# Editing a minibinder against an HD domain-containing protein

The target is an HD domain-containing protein: MKTDKIRKIEQYAMKKMTQASVHNYMHVSRVRNWALKIAKRERFNDLEIVEAAALLHDIGRSSVQMDNMHGKIGAKMASEYLEKNNFFDEQKIKEIAYAIRNHNSNRKVEGRLPAILRDADMMDLFGAVGIMRCIAWRGSSPEYDSKNIKGETWGAKPSYFDKEIAEGRGTGEYIVDHLNFQISCYDNLNTETAKMFAKPLVEYMKNYILRLECEVVD

The starting binder: SEYDLEDQMEMAEDRRGYLMHALDKVHGLLHTPEGKNSPALKAAKAEVRKQKRETAKTKKALDAALKAQ

Co-folded model of the target and the binder:
């Protein structure tokens, strides 16, 4: 199943990601697994480039470069690494780099690899993993508004959060608001396969919040 | 110019993420025991101001690149 080149790519990604943060490779590993599941169901045949793209997708975050384009930086680093090691032909390296360049974006892209990678990356916002990541990120914030447990953000769409961020309010004051933001990202999924996989995970997150409400409401 | 249209679009999306990140940090620090007077909150608010400026610059550059199409 895993080839020698994939093992080497994984070791490279692991080294790059753990240098920046001890938790970054765990994310990469989960995204690789989601990307392969989505690709198989979407009947995308070249699973090696799917796995390579997923393993390498965040390496731009390990750069100390000053130019702040993480997708472009990551795509360049991946291209250079893959070319130096002769792991894929030129066209496949371009496909991998294009997917990495565009994984952090809602812009229209061409090709199934970018859509699969974007969806795989977004899967890590959902379910129990999504809740754990939210709490770790927002851990110093209060859990909920005692006057409105689910928050004004309950059921909000991505456009609502785009406006709130642009107007300087972020995703909201409470941990629950950030959970509602993560749930809303379901609407940004690109493939029907990812939507199918994400649906029970998003319902779990909604039920978590409803259970919280039941436990704390007077 | 150093950056083409796709570069400008990526920079705009990156700036949205950085601004969101900085704002989330402010929210967390407002609820620490040190509260509204902490040096950490002052620094986090300064970072929000920086990210707002960079977002505005990136928006302006993107708008210019789109008009040149």
């Amino acid at each position: 199943m895993k080839t020698d080149k994939i093992r080497k790519i994984e070791q490279y990604a692991m080294k790059k990601m753990t240098q920046a943060s001890v938790h970054n490779y765990m994310h990469v590993s989960r995204v690789r697994n989601w990307a392969l599941k989505i690709a198989k169901r979407e009947r995308f045949n070249d699973l090696e480039i799917v796995e390579a793209a997923a393993l390498l997708h965040d390496i731009g975050r390990s750069s100390v470069q000053m130019d702040n384009m993480h997708g472009k930086i990551g795509a360049k680093m991946a291209s250079e690494y893959l070319e130096k090691n002769n792991f894929f032909d030129e066209q496949k390296i371009k496909e991998i780099a294009y997917a990495i360049r565009n994984h952090n974006s809602n812009r229209k892209v061409e090709g199934r690899l970018p859509a699969i990678l974007r969806d795989a990356d977004m899967m890590d916002l959902f379910g129990a993993v999504g809740i754990m990541r939210c709490i770790a990120w927002r851990g110093s914030s209060p859990e909920y508004d005692s006057k409105n447990i689910k928050g004004e953000t309950w059921g909000a769409k991505p456009s609502y959060f785009d406006k709130e961020i642009a107007e300087g309010r972020g995703t909201g004051e409470y941990i629950v608001d950030h959970l509602n933001f993560q749930i809303s990202c379901y609407d940004n999924l690109n493939t029907e396969t990812a939507k199918m996989f994400a649906k029970p995970l998003v319902e779990y997150m909604k039920n978590y919040i409803l259970r919280l409400e039941c436990e704390v409401v007077d | 110019s150093e950056y083409d249209l796709e570069d400008q679009m990526e920079m705009a999306e990156d700036r949205r993420g950085y601004l969101m990140h900085a704002l989330d940090k402010v929210h967390g620090l407002l609820h620490t025991p040190e509260g509204k007077n902490s040096p950490a909150l002052k620094a986090a608010k300064a970072e929000v101001r920086k990210q707002k400026r960079e977002t505005a610059k990136t928006k302006k550059a993107l708008d210019a690149a789109l008009k040149a199409q």

Every structure and every effect described here comes from computational prediction of the complex, not from measurement.

## Round 1: Gly17Glu

Predicted affinity rises with Gly17Glu, in the binder's first helix. Glycine has no lasting contact, whereas glutamate forms a salt bridge with target Arg61 and a hydrogen bond with target Asn104. Reaching these polar partners probably outweighs a lost contact between binder Tyr3 and target Met69. This variant becomes the parent sequence, the baseline for comparison.

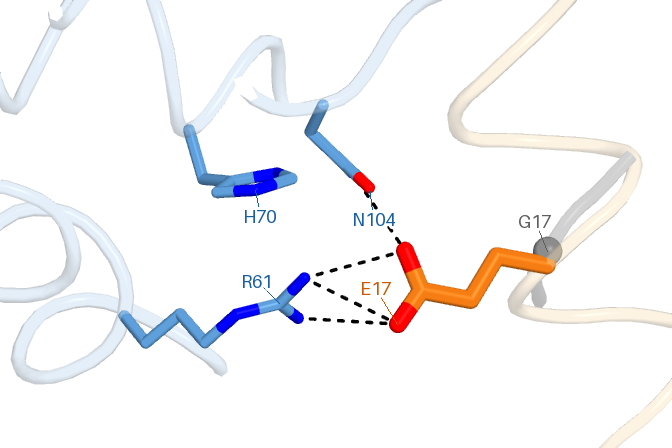
Gly17Glu, with the old side chain in gray, the new in orange, and target Arg61, His70 and Asn104 in blue. Throughout, dashed lines are the polar contacts of just the one model drawn; the discussion ignores those that don't recur across predictions.

## Round 2: Leu66Met

Leu66Met, in the second helix, leaves predicted affinity essentially unchanged. Neither side chain engages the target consistently, and the edit is not kept.

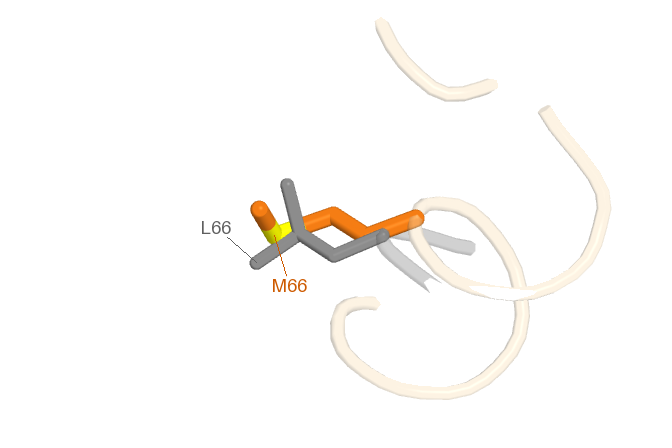
Leu66Met, with no target residue near enough to draw.

## Round 3: Glu10Asp

Glu10Asp, in the first helix, is computed to be strongly unfavorable. The parent's glutamate lies against target Met69, hydrogen-bonds to the backbone of target Gly71 and Lys72, and pairs with target Arg101. The variant cannot be placed reliably on the target. Aspartate keeps the charge but is one methylene shorter, which suggests that reach matters here.

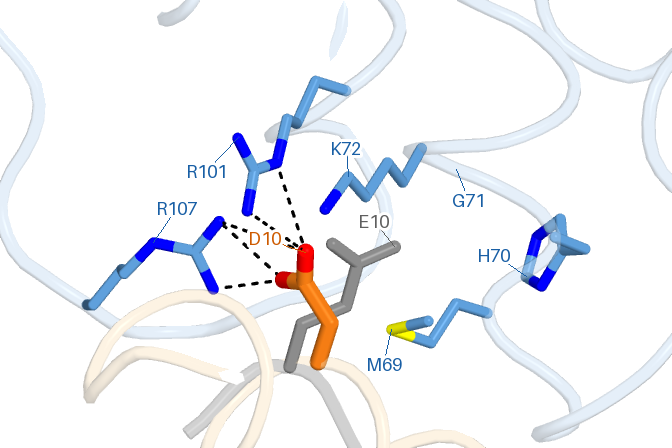
Glu10Asp beside target Met69, Gly71, Lys72 and Arg101.

## Round 4: Glu10Asp, Asp24Ala, Lys52Met

Together, Glu10Asp, Asp24Ala and Lys52Met underperform badly in silico, leaving the binding geometry uncertain. In the parent, binder Asp24 hydrogen-bonds to target Trp137 and Thr171 and forms a salt bridge with target Arg138, while binder Lys52 only grazes target Gly168. Glu10Asp is damaging enough alone that this result says little about its companions.

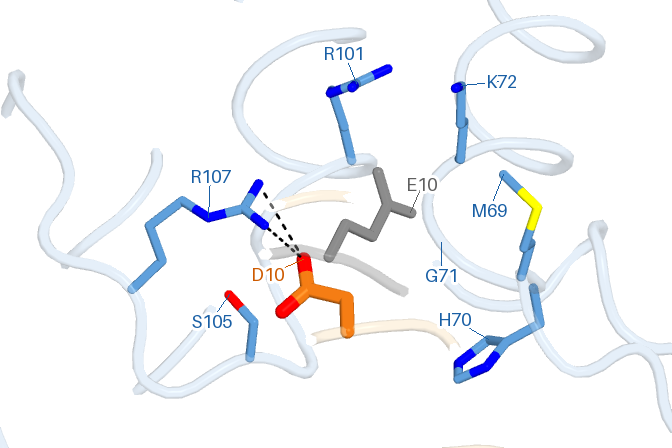
Glu10Asp among target Met69, Lys72, Arg101 and Ser105.

## Round 5: His21Asp, Asp24Ala, Lys50Glu

Predicted affinity falls steeply with His21Asp, Asp24Ala and Lys50Glu. Beforehand, binder His21 rests against target Trp137, and binder Lys50 pairs with target Asp67. Aspartate may be a poor partner for the tryptophan ring, and glutamate could repel target Asp67, but there is no dependable model of the variant to check either idea.

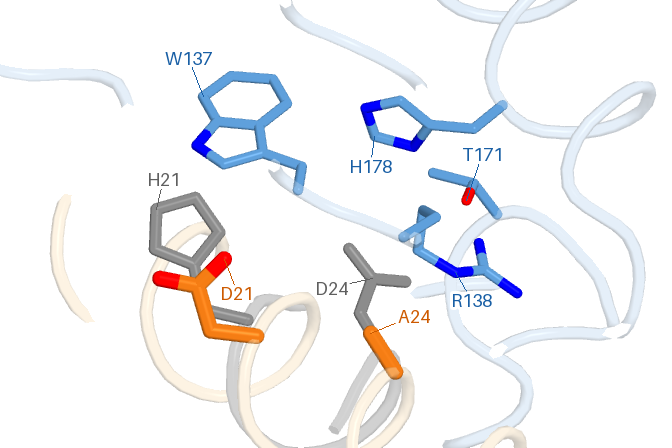
His21Asp and Asp24Ala near target Trp137, Arg138 and Thr171.

## Round 6: His21Asp, Asp24Ala, Leu66Met

The combination of His21Asp, Asp24Ala and Leu66Met is computed to be highly unfavorable. Again no clear binding mode emerges, now with binder Lys50 intact. Since Leu66Met is neutral alone, suspicion falls on the other two edits, which both replace partners of target Trp137.

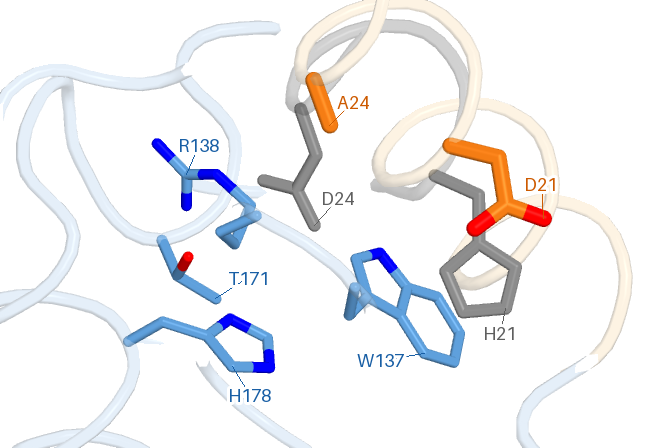
His21Asp and Asp24Ala with target Trp137, Arg138, Thr171 and His178.

## Round 7: Glu10Ile

Glu10Ile underperforms the parent sequence in silico. Isoleucine settles against target Arg101 and Asn102, but its nonpolar side chain cannot reproduce glutamate's salt bridge or hydrogen bonds. Target Met69 also loses contact with binder Asp7 and gains it with binder Asp14. The replacement packing may explain why this loss is milder than with aspartate.

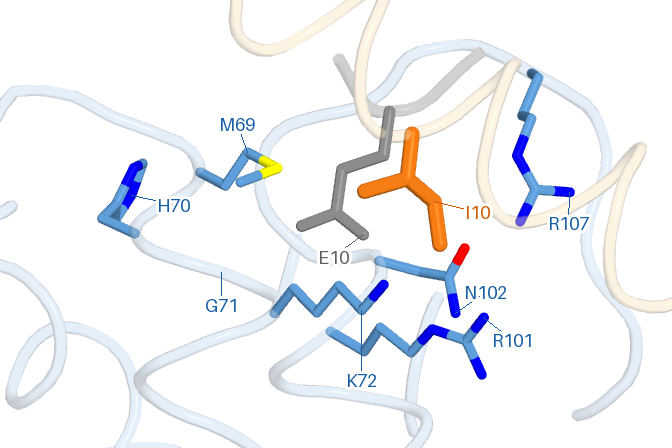
Glu10Ile alongside target Met69, Arg101 and Asn102.

## Round 8: Arg16Leu

With Arg16Leu, in the first helix, predicted affinity falls sharply. Arginine forms a salt bridge with target Asp162 and leans on target Ile165, while the variant has no trustworthy placement. Either the lost charge or leucine's shorter, branched shape could be responsible.

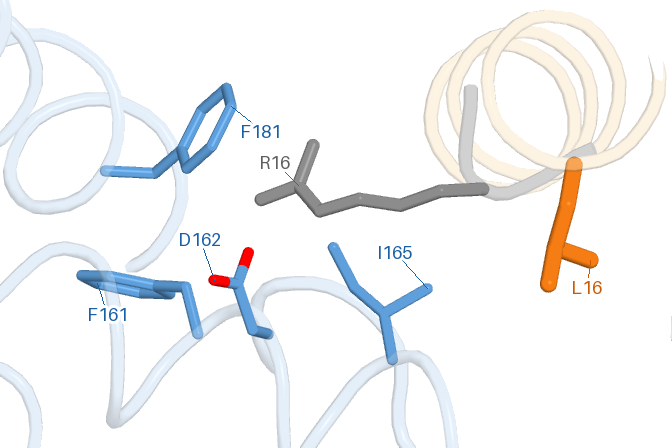
Arg16Leu overlaid on the parent's pose, near target Phe161, Asp162, Ile165 and Phe181.

## Round 9: Glu10Asp, Arg16Leu, Asp24Asn

Combining Glu10Asp, Arg16Leu and Asp24Asn is computed to be very unfavorable. The edits alter the partners of target Arg101, Asp162 and Arg138, respectively, and no convincing complex results. The first two are each harmful alone, so asparagine's own effect cannot be read.

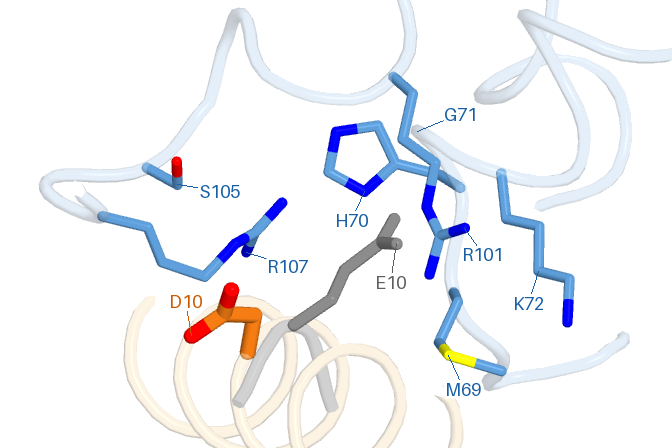
Glu10Asp superimposed on the parent's pose, with target Gly71, Lys72 and Arg101.

## Round 10: Asp24Ala, His27Asn, Lys52Met

The variant carrying Asp24Ala, His27Asn and Lys52Met outperforms the parent sequence in silico by a wide margin, and all three edits are carried forward. Binder Ala24 gives up aspartate's hydrogen bonds and salt bridge but still touches target Arg138. Binder Asn27 makes no stable contact, where histidine reached target Gly172, Glu173 and the Arg169 backbone. From the second helix, binder Met52 nestles against target Ile165 and Gly168.

Elsewhere, binder Tyr3 regains target Met69, binder Glu10 adds a hydrogen bond to the target's His70 backbone, and binder Arg15 meets target Met66. Binder Glu13 loses target Ser105 and Asn106, and binder Glu17 loses target Asn104.

Added hydrophobic packing and a lower cost of burying charge are plausible explanations, though no edit can be credited individually. Asp24Ala is evidently tolerated in this company, making His21Asp the likelier problem in rounds 5 and 6.

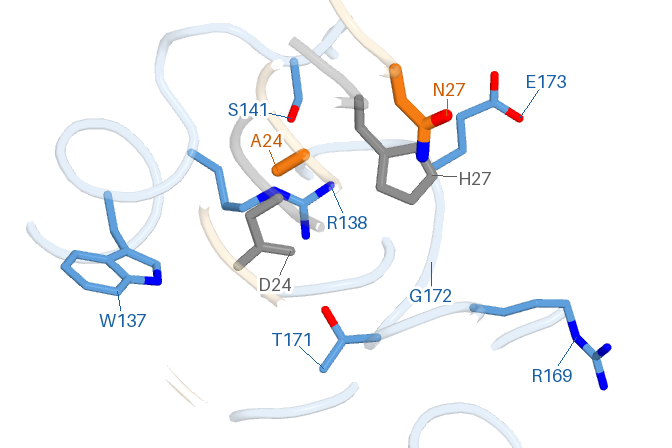
Asp24Ala and His27Asn beside target Trp137, Arg138, Arg169 and Glu173.

## Round 11: Gly28Ala, Arg49Leu, Asp63Gln

Gly28Ala, Arg49Leu and Asp63Gln bring a large fall in predicted affinity, with no well-defined complex. In the parent, binder Gly28 skims target Ser140 and Pro142, binder Asp63 has no persistent partner, and binder Arg49 hydrogen-bonds to the backbone of target Glu167 and Gly168. Leucine would relieve repulsion from target Arg169, but its side chain cannot make those bonds. That loss is a possible cause, as is crowding by the new alanine.

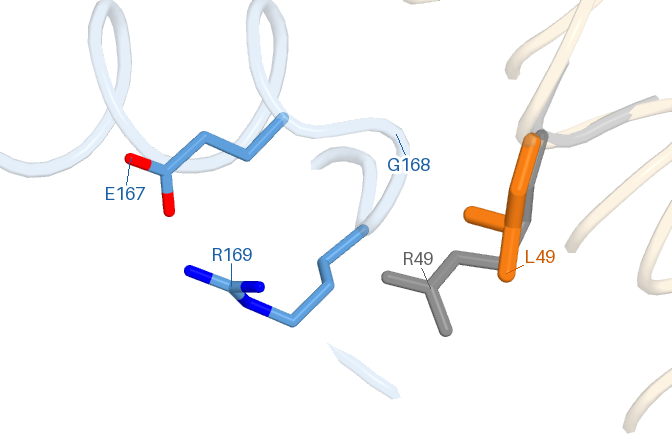
Arg49Leu overlaid on the parent's pose, next to target Glu167, Gly168 and Arg169.

## Round 12: Arg15Trp

Arg15Trp, in the first helix, is computed to be unfavorable. Arginine contacts target Met66 and forms a salt bridge with target Asp67, whereas tryptophan merely brushes target Asn68. Despite some new packing elsewhere, target Trp137 loses its contact with binder Glu17 and its backbone hydrogen bond to binder His21. The bulky ring seems to offer little in return.

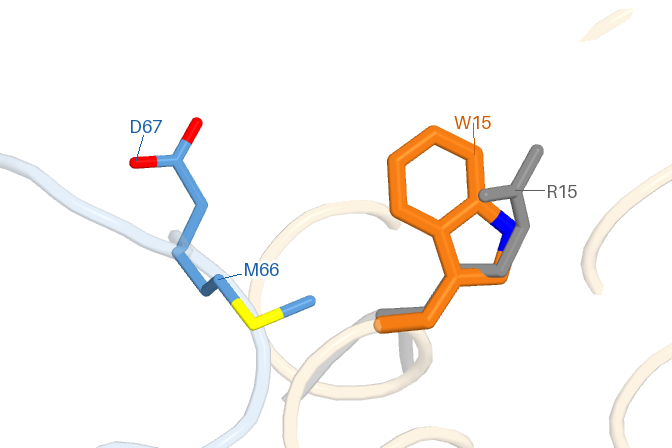
Arg15Trp near target Met66 and Asp67.

## Round 13: Glu10Ala, Ala56Leu, Leu66Lys

With Glu10Ala, Ala56Leu and Leu66Lys, the design greatly underperforms in silico, and its position on the target is unresolved. Removing binder Glu10's polar network is the obvious suspect. However, leucine could also crowd target Ala166, which binder Ala56 touches, and binder Lys66 might repel nearby target Arg107.

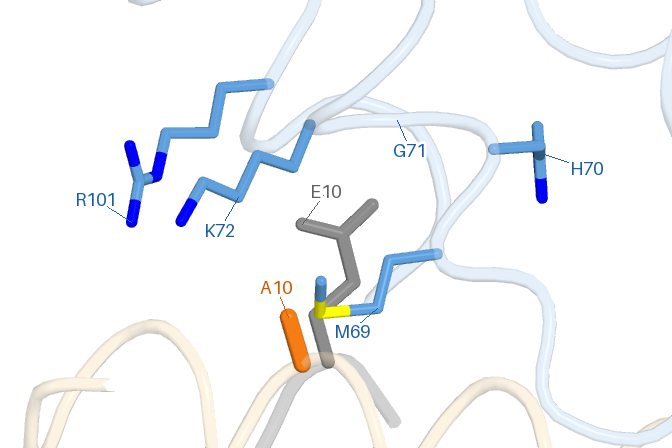
Glu10Ala with target Met69, His70, Gly71, Lys72 and Arg101.

## Round 14: Arg16Met

Predicted affinity rises with Arg16Met, which joins the parent sequence. Both side chains sit against target Ile165, and by this stage arginine no longer shows its salt bridge with target Asp162. Binder Glu6 also gains a salt bridge with target Arg107, and binder Glu13 regains target Ser105.

Flexible, unbranched methionine may preserve arginine's packing while shedding an unpaired charge. Leucine in round 8 replaces an arginine that still has its partner, so the contrast could reflect background as well as shape.

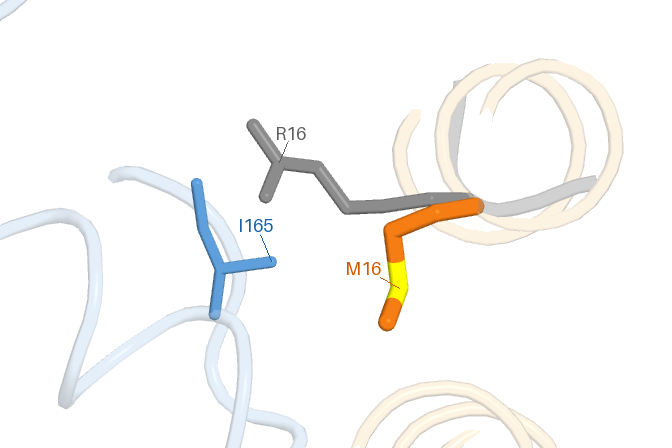
Arg16Met beside target Ile165.

## Round 15: Glu17Trp

In silico, Glu17Trp underperforms the parent sequence. Tryptophan keeps the contact with target Trp137 but forfeits the salt bridge with target Arg61. Binder Glu6 also loses target Arg107, and binder His21 loses its hydrogen bond to the target's Trp137 backbone. Together with round 1, this suggests that complementary charge matters more here than bulk.

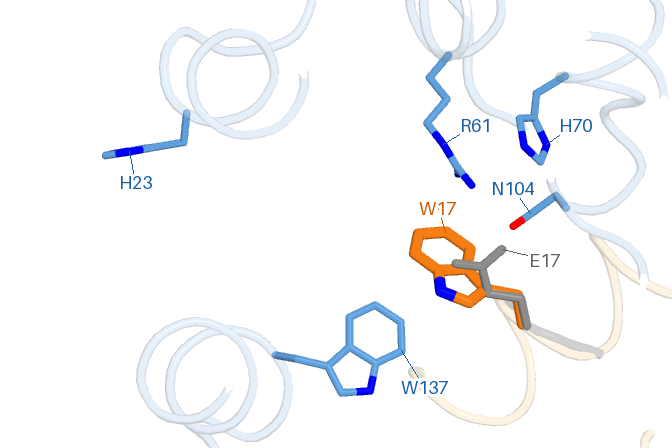
Glu17Trp among target Arg61, Asn104 and Trp137.

## Round 16: Met9Gln, Glu10Gln, Arg15Asn

Met9Gln, Glu10Gln and Arg15Asn are jointly computed to be strongly unfavorable. Binder Gln9 hydrogen-bonds to target Arg107, which methionine hardly reached, and binder Asn15 just grazes target Asn68, replacing an arginine that now lacks a regular partner. Binder Gln10 retains only target Met69, losing the backbone hydrogen bonds and the salt bridge to target Arg101. Binder Glu6's salt bridge and binder Arg49's hydrogen bond to target Glu167 also disappear. The missing carboxylate is the likeliest cause, although that edit is not isolated.

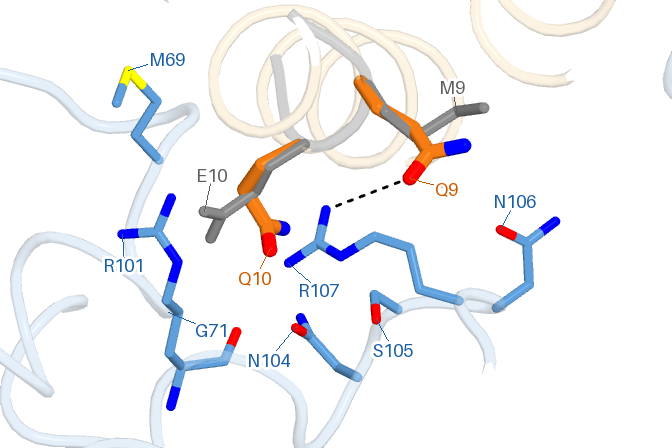
Met9Gln and Glu10Gln near target Met69, Gly71, Arg101 and Arg107.

## The resulting design

The best design is the one from round 14, carrying Arg16Met, Gly17Glu, Asp24Ala, His27Asn and Lys52Met. It far outperforms the starting binder in silico, and its interface is predicted with confidence.

Its sequence: SEYDLEDQMEMAEDRMEYLMHALAKVNGLLHTPEGKNSPALKAAKAEVRKQMRETAKTKKALDAALKAQ

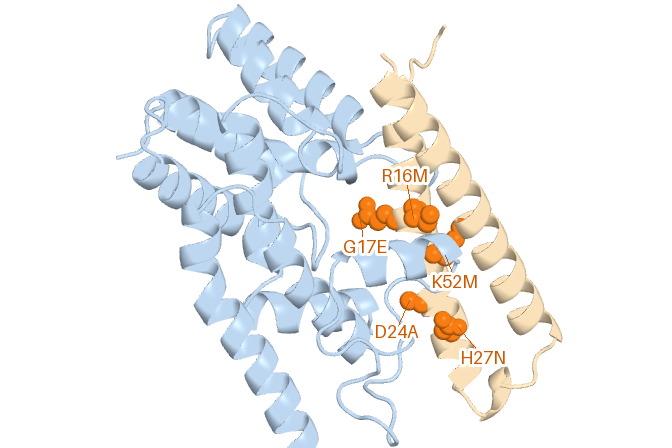
The final complex, with the target in pale blue, the binder in pale orange and the changed side chains as orange spheres.

## What this target wants from a binder

The predictions favor acidic side chains along the first helix, facing the target's basic residues. Binder Glu10 is the clearest case, with the charge and length to engage both target Arg101 and the Gly71–Lys72 backbone. Binder Glu17 pairs with target Arg61, while binder Glu6 and Asp7, neither tested by an edit, add further salt bridges.

Around target Ile165, the models favor flexible nonpolar side chains, supplied by binder Met16, Met20 and Met52. A small residue is acceptable at binder position 24, at least alongside Asn27 and Met52. Binder His21, against target Trp137, and binder Arg49, bonded to the target's Glu167–Gly168 backbone, look worth keeping, though that evidence comes from combined edits.

The predictions argue against shortening or neutralizing binder Glu10, placing tryptophan at binder position 15 or 17, and using leucine at position 16 where it replaces a salt-bridged arginine.